Redesigning a minibinder against a DUF4304 domain-containing protein

The starting design is an 88-residue minibinder that lays its third strand along a strand of its target, a DUF4304 domain-containing protein. All structures and binding changes described here are computed predictions, not laboratory observations.

Starting design: DNVDYEELFDLPKDPNWEEIFEEKLRIILRQIFGKSEDEIDEILSKEGREMTPESYEDEDGDEIVELTFRNGENSPELLKLRFARRRR

Target: MSRYAATTAVSSEHRRAEIERTLRRYGADGFAYATQGRRAMVEFAMTGRRVRFTLTLPDPSDERFTLTPTGRDRTQAAAEREYEQAVRQSWAALALVIKAKLEAIEAGISTLDAEFLAGIVLPDGSTVGERTVPQIDAAYAGSTLPALLPGGAR

Predicted complex (target, then binder):
Amino acid sequence: MSRYAATTAVSSEHRRAEIERTLRRYGADGFAYATQGRRAMVEFAMTGRRVRFTLTLPDPSDERFTLTPTGRDRTQAAAEREYEQAVRQSWAALALVIKAKLEAIEAGISTLDAEFLAGIVLPDGSTVGERTVPQIDAAYAGSTLPALLPGGAR
Amino acid sequence: DNVDYEELFDLPKDPNWEEIFEEKLRIILRQIFGKSEDEIDEILSKEGREMTPESYEDEDGDEIVELTFRNGENSPELLKLRFARRRR
């Protein structure tokens, strides 16, 4: 395990706490958080919904971290600092999106279901996004559009 | 499978907690993190692995369960789960 993975865990804890505090302020009654490698999950419970987000963090071997803008190798310490900044930016972006959506809901402009639809966890543990995005892709490729809502004649 | 977080809040008190924890970790790795069974076996079979369950109440009165998995005392965390629920 590289030092990048340990640094990512620390950055995730700080930003996870910020996200959790924001969600509690807006009335969430449950919060779950998990990380594994470059993947992270944040899930919250609010008004009878479970909403899940997943992140894929940047690859620390990417040339944007290992090379200078002129193409020279960075030192390991410099590459780590560039990567840590990118990880912080990824989490900051998620925190900003969540807060903005919660503010819109509180202001009456939108609803929880409308703002977080793709992240709504279904009874089988999948999200609405996981079930619908492949079908959307298929529709644009000229395939038939599968029912997004089950037919009633069963 | 869906993860039932309610079951995790009492996990540290169960005498079989390690077997139950590993079962839930497999579900989480498969469902949430998309790992194959071979990848899960590799992650969970590391010699010197540590599983650390903690249960406590935070300053706001919420119940917290934290579950961490690492492959050595000073190794980076390979998996960390935190579940919180509001106490009524």
């Amino acid at each position: 395990m590289s030092r990048y993975a340990a640094t990512t865990a620390v950055s995730s804890e700080h930003r996870r706490a910020e996200i959790e505090r924001t969600l509690r302020r807006y009335g969430a009654d449950g919060f779950a958080y998990a990380t594994q490698g470059r993947r992270a999950m944040v899930e919250f419970a609010m008004t009878g919904r479970r909403v899940r987000f997943t992140l894929t963090l940047p690859d620390p071997s990417d040339e944007r971290f290992t090379l200078t803008p002129t193409g020279r190798d960075r030192t390991q310490a410099a590459a780590e600092r560039e990567y840590e900044q990118a990880v912080r930016q990824s989490w900051a972006a998620l925190a900003l999106v969540i807060k903005a959506k919660l503010e819109a809901i509180e202001a009456g402009i939108s609803t929880l279901d409308a703002e977080f639809l793709a992240g709504i966890v279904l009874p089988d543990g999948s999200t609405v996004g996981e079930r619908t995005v492949p079908q959307i892709d298929a529709a644009y490729a000229g395939s038939t559009l599968p029912a997004l809502l089950p037919g009633g004649a069963r | 499978d869906n993860v039932d977080y309610e079951e995790l809040f009492d996990l540290p008190k169960d005498p079989n907690w390690e077997e139950i924890f590993e079962e839930k970790l497999r579900i989480i790795l498969r469902q949430i993190f998309g790992k194959s069974e071979d990848e899960i076996d590799e992650i969970l079979s590391k010699e010197g692995r540590e599983m650390t369950p903690e249960s406590y109440e935070d300053e706001d009165g919420d119940e917290i369960v934290e579950l961490t998995f690492r492959n050595g005392e000073n190794s980076p965390e390979l998996l960390k789960l935190r579940f919180a629920r509001r106490r009524r």

Backbone hydrogen bonds join the binder to target Phe31, Tyr33 and Thr35. Tyr5, on the binder's first helix, meets target Ala32 and Glu43, while Ile32 and Phe33 on its second helix cover the target's strands around Ala34 and Met41. Binder Asp58 and Asp62 form salt bridges with Arg24 on a target helix. Each variant is made from the current lead, initially this design, and all replacements are in the binder.

Problem: Is p.Pro76Phe/p.Phe83Ala likely to strengthen binding?

Solution: Yes, it is predicted to, and this variant becomes the current lead. In the third strand, Pro76 rested on target Met1, whereas Phe76 only grazes target Thr35. In the following loop, Ala83 gives up the old ring's contact with target Ala32. These lighter contacts do not explain the gain.

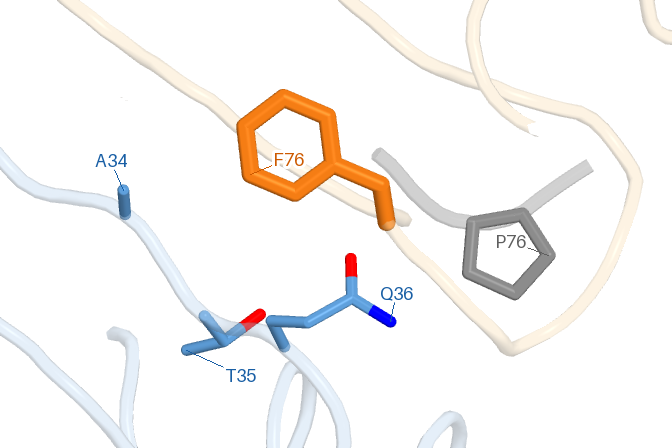
The p.Pro76Phe site by target Ala34, Thr35 and Gln36, with the old binder laid onto the new pose; the old side chain is gray, the new one orange and target residues blue. These views use one predicted model apiece and draw its polar contacts as dashes; the discussion ignores those that don't recur across predictions.

Problem: Indicate whether p.Asn2Asp/p.Glu77Tyr/p.Lys80Leu raises, lowers or preserves binding.

Solution: It raises predicted binding, and all three replacements are kept. Near the binder's amino terminus, Asp2 turns a hydrogen bond with target Arg50 into a salt bridge. The pose shifts, and in the third strand Tyr77 lies against target Tyr33 and pairs backbones with target Thr35, which Glu77 only brushed. Leu80 trades lysine's backbone bond to target Tyr33 for packing against target Ala32. Charge pairing and nonpolar burial may both contribute.

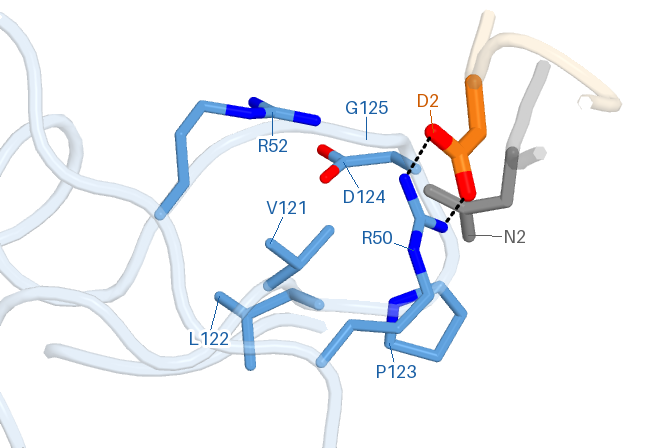
The p.Asn2Asp site with target Arg50, Arg52 and Val121 to Gly125.

Problem: Would p.Tyr77Asp/p.Leu79Met likely compromise the binder's hold?

Solution: Yes, the modelled hold loosens. Asp77 loses the ring's packing against target Tyr33. Leu79 touched target Arg16 and Phe31 and paired backbones with Tyr33, but Met79 sits on target Ala34 in a shifted pose. The pair seems to disturb the alignment of the strands.

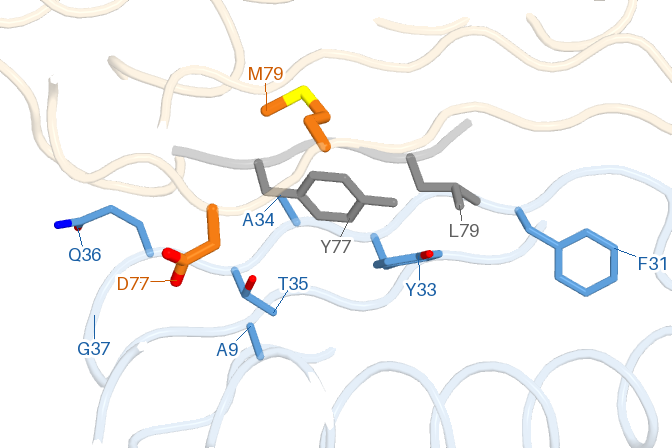
The p.Tyr77Asp/p.Leu79Met sites with target Phe31 and Tyr33 to Gly37.

Problem: Does p.Asp60Arg/p.Tyr77His compromise recognition of the target?

Solution: Yes, predicted recognition suffers greatly. At loop position 60, a salt bridge to target Arg24 becomes a meeting of positive charges. His77 bonds to the backbone of target Tyr33 instead of Thr35, and as the binder moves, its Asp2 parts from target Arg50. Repulsion and lost ring packing are both plausible causes.

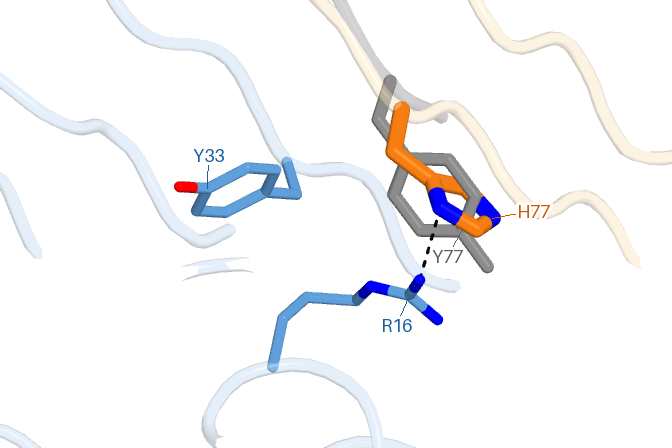
The p.Tyr77His site with target Arg16 and Tyr33, the old binder overlaid on the new pose.

Problem: Is p.Lys35Gly/p.Phe76Tyr likely to strengthen binding?

Solution: No, binding is expected to be far weaker. Glycine removes the hydrogen bond from the binder's loop to target Gln36, while Tyr76, like Phe76, only skims the target. The pose changes and binder Leu29 also leaves that glutamine, so the lysine may help seat the second helix, though its effect is not isolated.

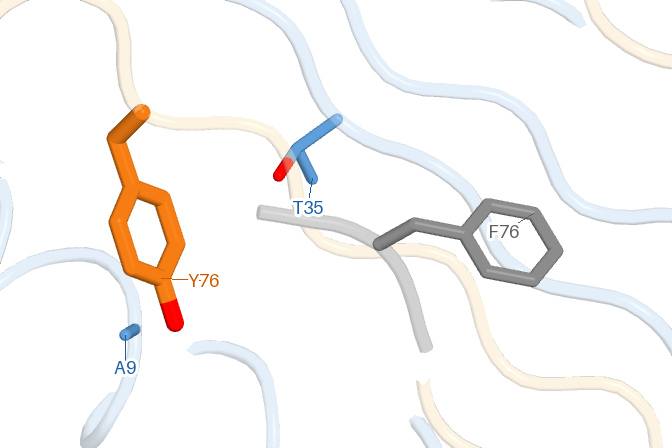
The p.Phe76Tyr site with target Ala9 and Thr35, the old binder overlaid on the new pose.

Problem: Does p.Tyr5Ala/p.Gln31His/p.Arg86Lys raise, lower or preserve binding?

Solution: It lowers computed binding sharply, and the binder shifts. Ala5 lacks the ring that covered target Ala32 and the hydroxyl suited to bonding with target Glu43. In the second helix, His31 loses glutamine's hydrogen bond to the backbone of target Gly125. Loop position 86 has no lasting contact either way, making the helix replacements the likelier causes.

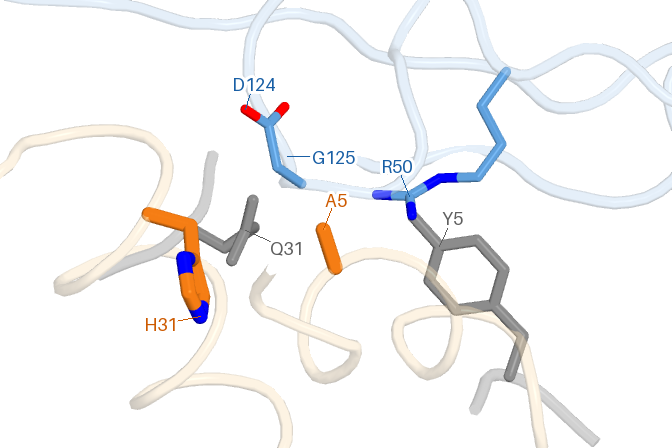
The p.Tyr5Ala/p.Gln31His sites with target Arg50, Asp124 and Gly125, the old binder overlaid on the new pose.

Problem: Would p.Gln31His/p.Ile32Pro/p.Leu78Ile likely compromise the hold?

Solution: Yes, severely, according to the prediction. In a shifted pose, His31 bonds to target Glu130 instead of Gly125, and strand position 78 moves from target Ala34 to Ala32. Pro32 still reaches target Met41 and Arg52, but proline lacks the backbone hydrogen that a helix relies on and may distort this one.

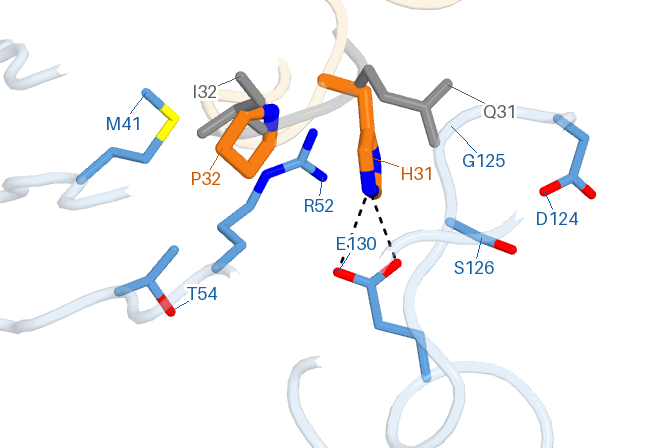
The p.Gln31His/p.Ile32Pro sites with target Met41, Arg52, Thr54, Gly125 and Glu130.

Problem: Does p.Tyr5Ile/p.Leu78Tyr compromise recognition?

Solution: Yes, modelled recognition is much poorer. Ile5 keeps none of tyrosine's contacts with target Ala32 and Glu43. The binder repositions, with the bulkier Tyr78 on target Ala32 rather than Ala34, and binder Leu80 loses its packing. A ring supplied from the strand apparently cannot stand in for the one on the helix.

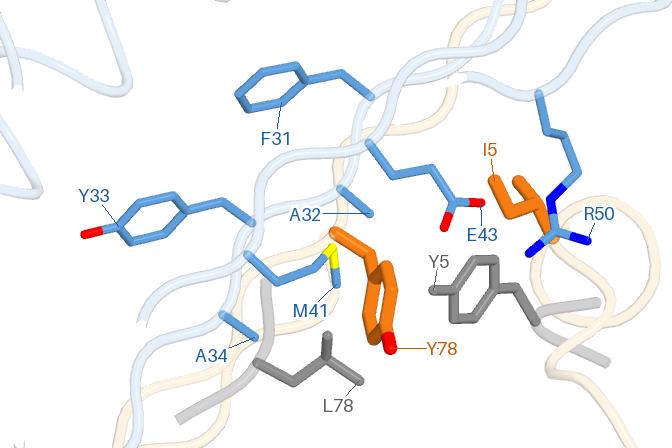
The p.Tyr5Ile/p.Leu78Tyr sites with target Ala32, Ala34 and Glu43.

Problem: Is p.Ile32Ala/p.Ala83Gly likely to strengthen binding?

Solution: No, it is predicted to weaken it. The shorter side chain at binder position 32 keeps target Met41 but no longer reaches Arg52. Gly83 loses alanine's packing and backbone bond with target Asp29, perhaps because glycine makes the loop more flexible.

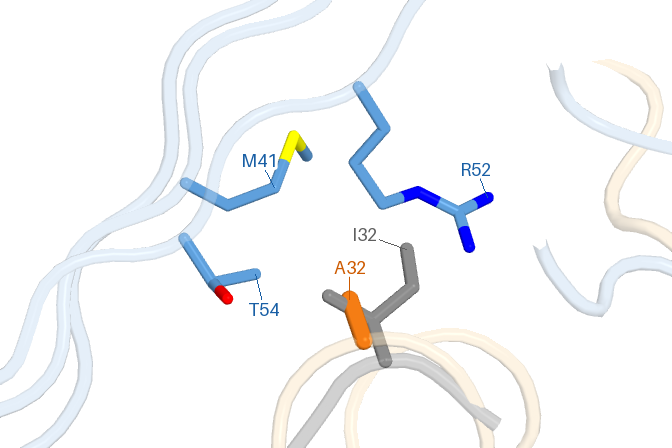
The p.Ile32Ala site with target Met41, Arg52 and Thr54.

Problem: Indicate whether p.Phe76His/p.Leu78Val/p.Leu79Trp raises, lowers or preserves binding.

Solution: It lowers predicted binding. His76 stays peripheral, but the strand slips: Val78 leaves target Ala34 to pair with Thr35, and Trp79 lands on that alanine, abandoning leucine's contacts with target Arg16, Phe31 and Tyr33. The large indole may fit the earlier alignment poorly.

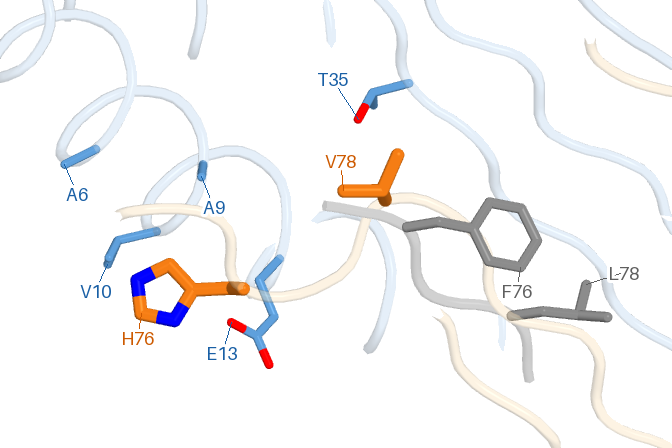
The p.Phe76His/p.Leu78Val sites with target Ala6, Ala9 and Thr35, the old binder overlaid on the new pose.

Problem: Would p.Leu79Arg/p.Ala83Tyr likely compromise the hold?

Solution: Unlikely; the hold is predicted to tighten, and this variant becomes the current lead. Arg79 keeps the backbone bond to target Tyr33 and adds a salt bridge to target Glu20, despite the target's positive Arg16 nearby. Where alanine met only target Asp29, Tyr83 also lies against target Leu23, Arg24, Ala28, Gly30 and Phe31 and hydrogen-bonds to the backbone of Glu20. Both replacements plausibly help by engaging the target's helix.

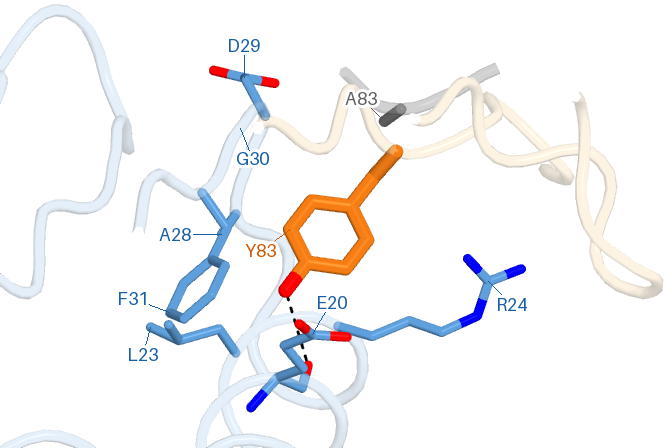
The p.Ala83Tyr site with target Glu20, Leu23, Arg24 and Ala28 to Phe31.

Problem: Does p.Asp1Arg/p.Leu29Arg/p.Tyr83Phe compromise recognition?

Solution: Yes, computed recognition falls steeply. Phe83 fills the same pocket but has no hydroxyl for the backbone of target Glu20. On the second helix, Arg29 adds a hydrogen bond to target Gln36 while binder Lys35 loses its own, and position 1 still only brushes target Asp124. The lost bonds or the added positive charge could be responsible, though the contacts change little for so large a drop.

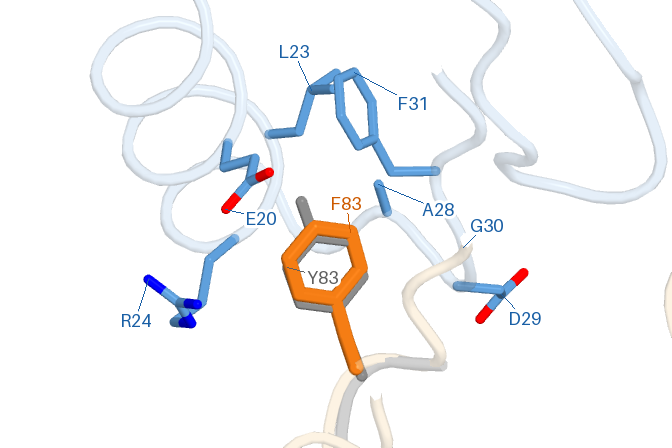
The p.Tyr83Phe site with target Glu20, Leu23, Arg24 and Ala28 to Phe31.

Problem: Is p.Tyr5His/p.Gln31Pro likely to strengthen binding?

Solution: No, weaker binding is expected. The smaller His5 ring scarcely reaches target Ala32 and Glu43, and the hydrogen bond is gone. Gln31 makes little contact in the current lead, so any cost of proline probably comes from straining the helix.

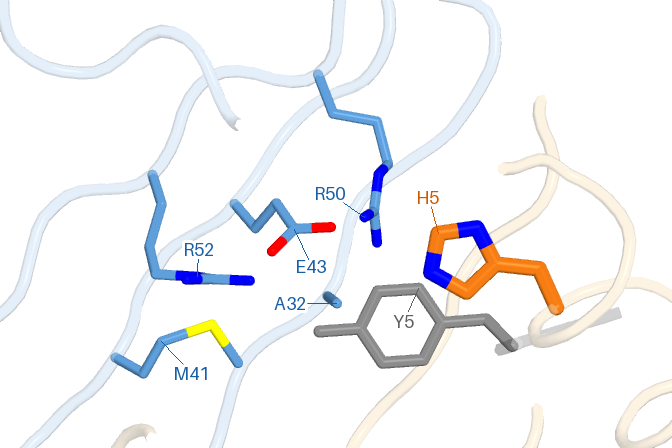
The p.Tyr5His site with target Ala32, Glu43 and Arg50.

Problem: Does p.Ile32Trp/p.Arg82Tyr raise, lower or preserve binding?

Solution: It lowers modelled binding. Trp32 keeps target Met41 and Arg52 and spreads onto target Ala32, Ala34 and Glu43, while strand position 82 remains marginal near target Asp29. The contacts do not explain the loss, although tryptophan might crowd the site.

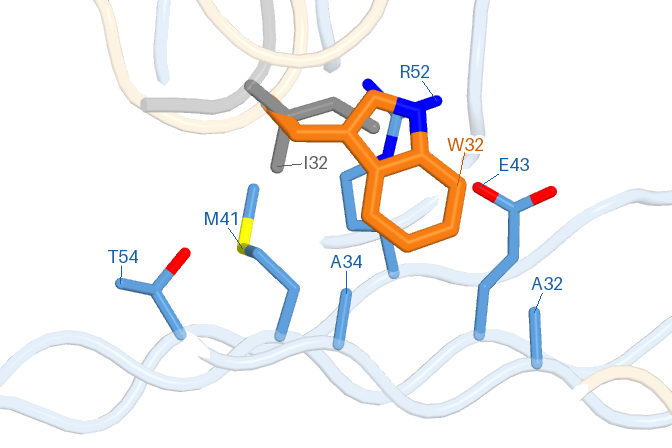
The p.Ile32Trp site with target Ala32, Ala34, Met41, Glu43 and Arg52.

Problem: Would p.Asp2Thr/p.Asp62Glu/p.Leu78Ile likely compromise the hold?

Solution: Yes, the predicted hold weakens. Neutral Thr2 stays by target Gly125 but forfeits salt bridges to target Arg50 and Arg52, and binder Tyr5 loses its bond to target Glu43. Glu62 in the second strand still pairs with target Arg24, and Ile78 still covers target Ala34, which points to the missing charge at position 2 as the likeliest cause.

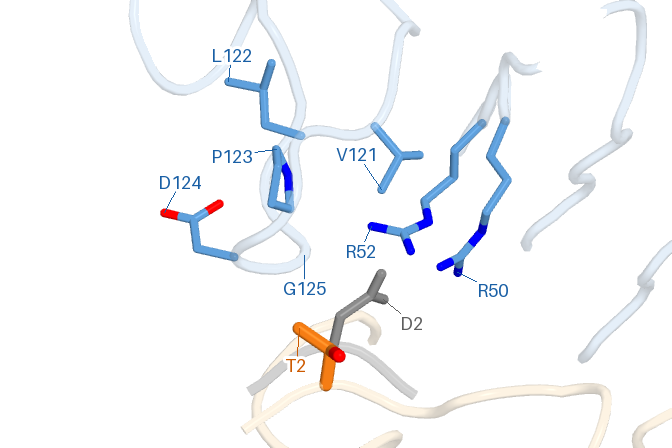
The p.Asp2Thr site with target Arg50, Arg52, Asp124 and Gly125.

Problem: Does p.Leu78Met/p.Arg86Gln compromise recognition?

Solution: No, predicted recognition is about the same, and the current lead stays. Methionine, also nonpolar, covers target Ala34 as leucine did. Gln86 removes a positive charge from beside target Arg24 with no evident net benefit.

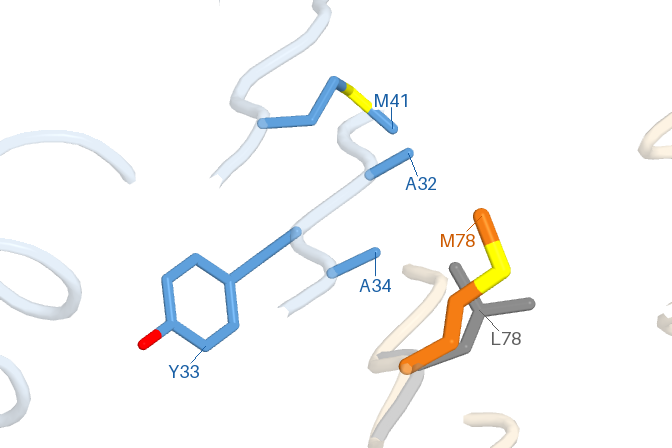
The p.Leu78Met site with target Ala32 to Ala34 and Met41.

Problem: Is p.Asp1Ser/p.Tyr83Gln likely to strengthen binding?

Solution: No, computed binding weakens. Gln83 retains the contacts with target Asp29 but loses the rest of the pocket and the bond to target Glu20. Position 1 hardly meets the target before or after, so the missing ring probably matters more.

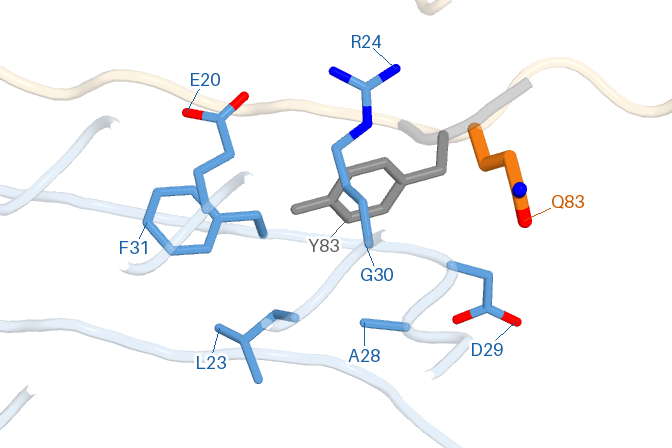
The p.Tyr83Gln site with target Glu20, Leu23, Arg24 and Ala28 to Phe31.

Problem: Indicate whether p.Tyr5Arg/p.Phe76Tyr raises, lowers or preserves binding.

Solution: It greatly lowers predicted binding. Arg5 does not pair with target Glu43; it gives up tyrosine's contacts and makes a backbone hydrogen bond with target Arg50. Tyr76 settles against target Gln36, but the pose shifts and binder Asp2 loses its salt bridge to target Arg50. Losing Tyr5 again seems costly, although Tyr76 may share the blame.

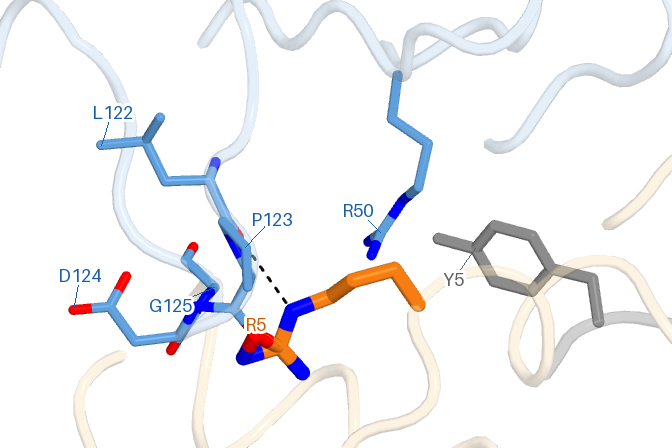
The p.Tyr5Arg site with target Arg50 and Leu122 to Gly125, the old binder overlaid on the new pose.

The best design overall is p.Asn2Asp/p.Pro76Phe/p.Glu77Tyr/p.Leu79Arg/p.Lys80Leu/p.Phe83Tyr. It is predicted to bind far better than the starting design, with a confidently modelled interface.

Final design: DDVDYEELFDLPKDPNWEEIFEEKLRIILRQIFGKSEDEIDEILSKEGREMTPESYEDEDGDEIVELTFRNGENSFYLRLLRYARRRR

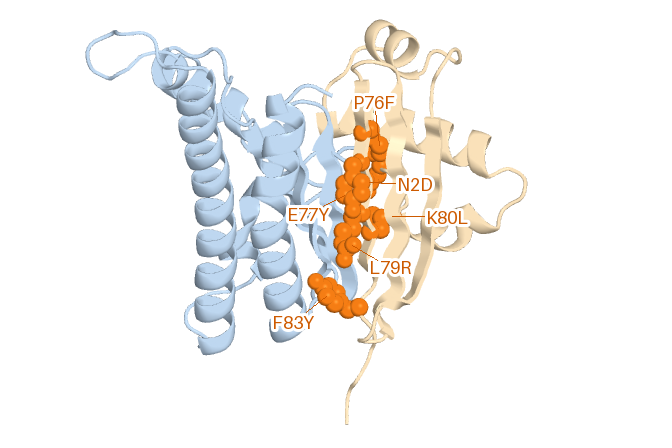
The final complex, with the target pale blue, the binder pale orange and side chains that differ from the start as orange spheres.

The predictions favor a binder whose positions 77, 79, 81 and 83 pair backbones with target Thr35, Tyr33, Phe31 and Asp29. Along this stretch they favor tyrosine at 77 against target Tyr33, arginine at 79 for target Glu20, and tyrosine at 83 in the pocket between the target's helix and strand. Leucine or methionine at 78 and leucine at 80 cover the target's alanines. Elsewhere on the binder, they favor tyrosine at 5, acidic residues at 2, 60 and 62 facing target arginines, isoleucine at 32 beside Phe33, and Leu29 and Lys35 at target Gln36.

Since the replacements come in groups, these preferences are inferences. The predictions argue against proline in the second helix, glycine in the contacting loops, a much smaller or larger residue at 32, a positive charge at 60, and giving up the tyrosines at 5, 77 and 83.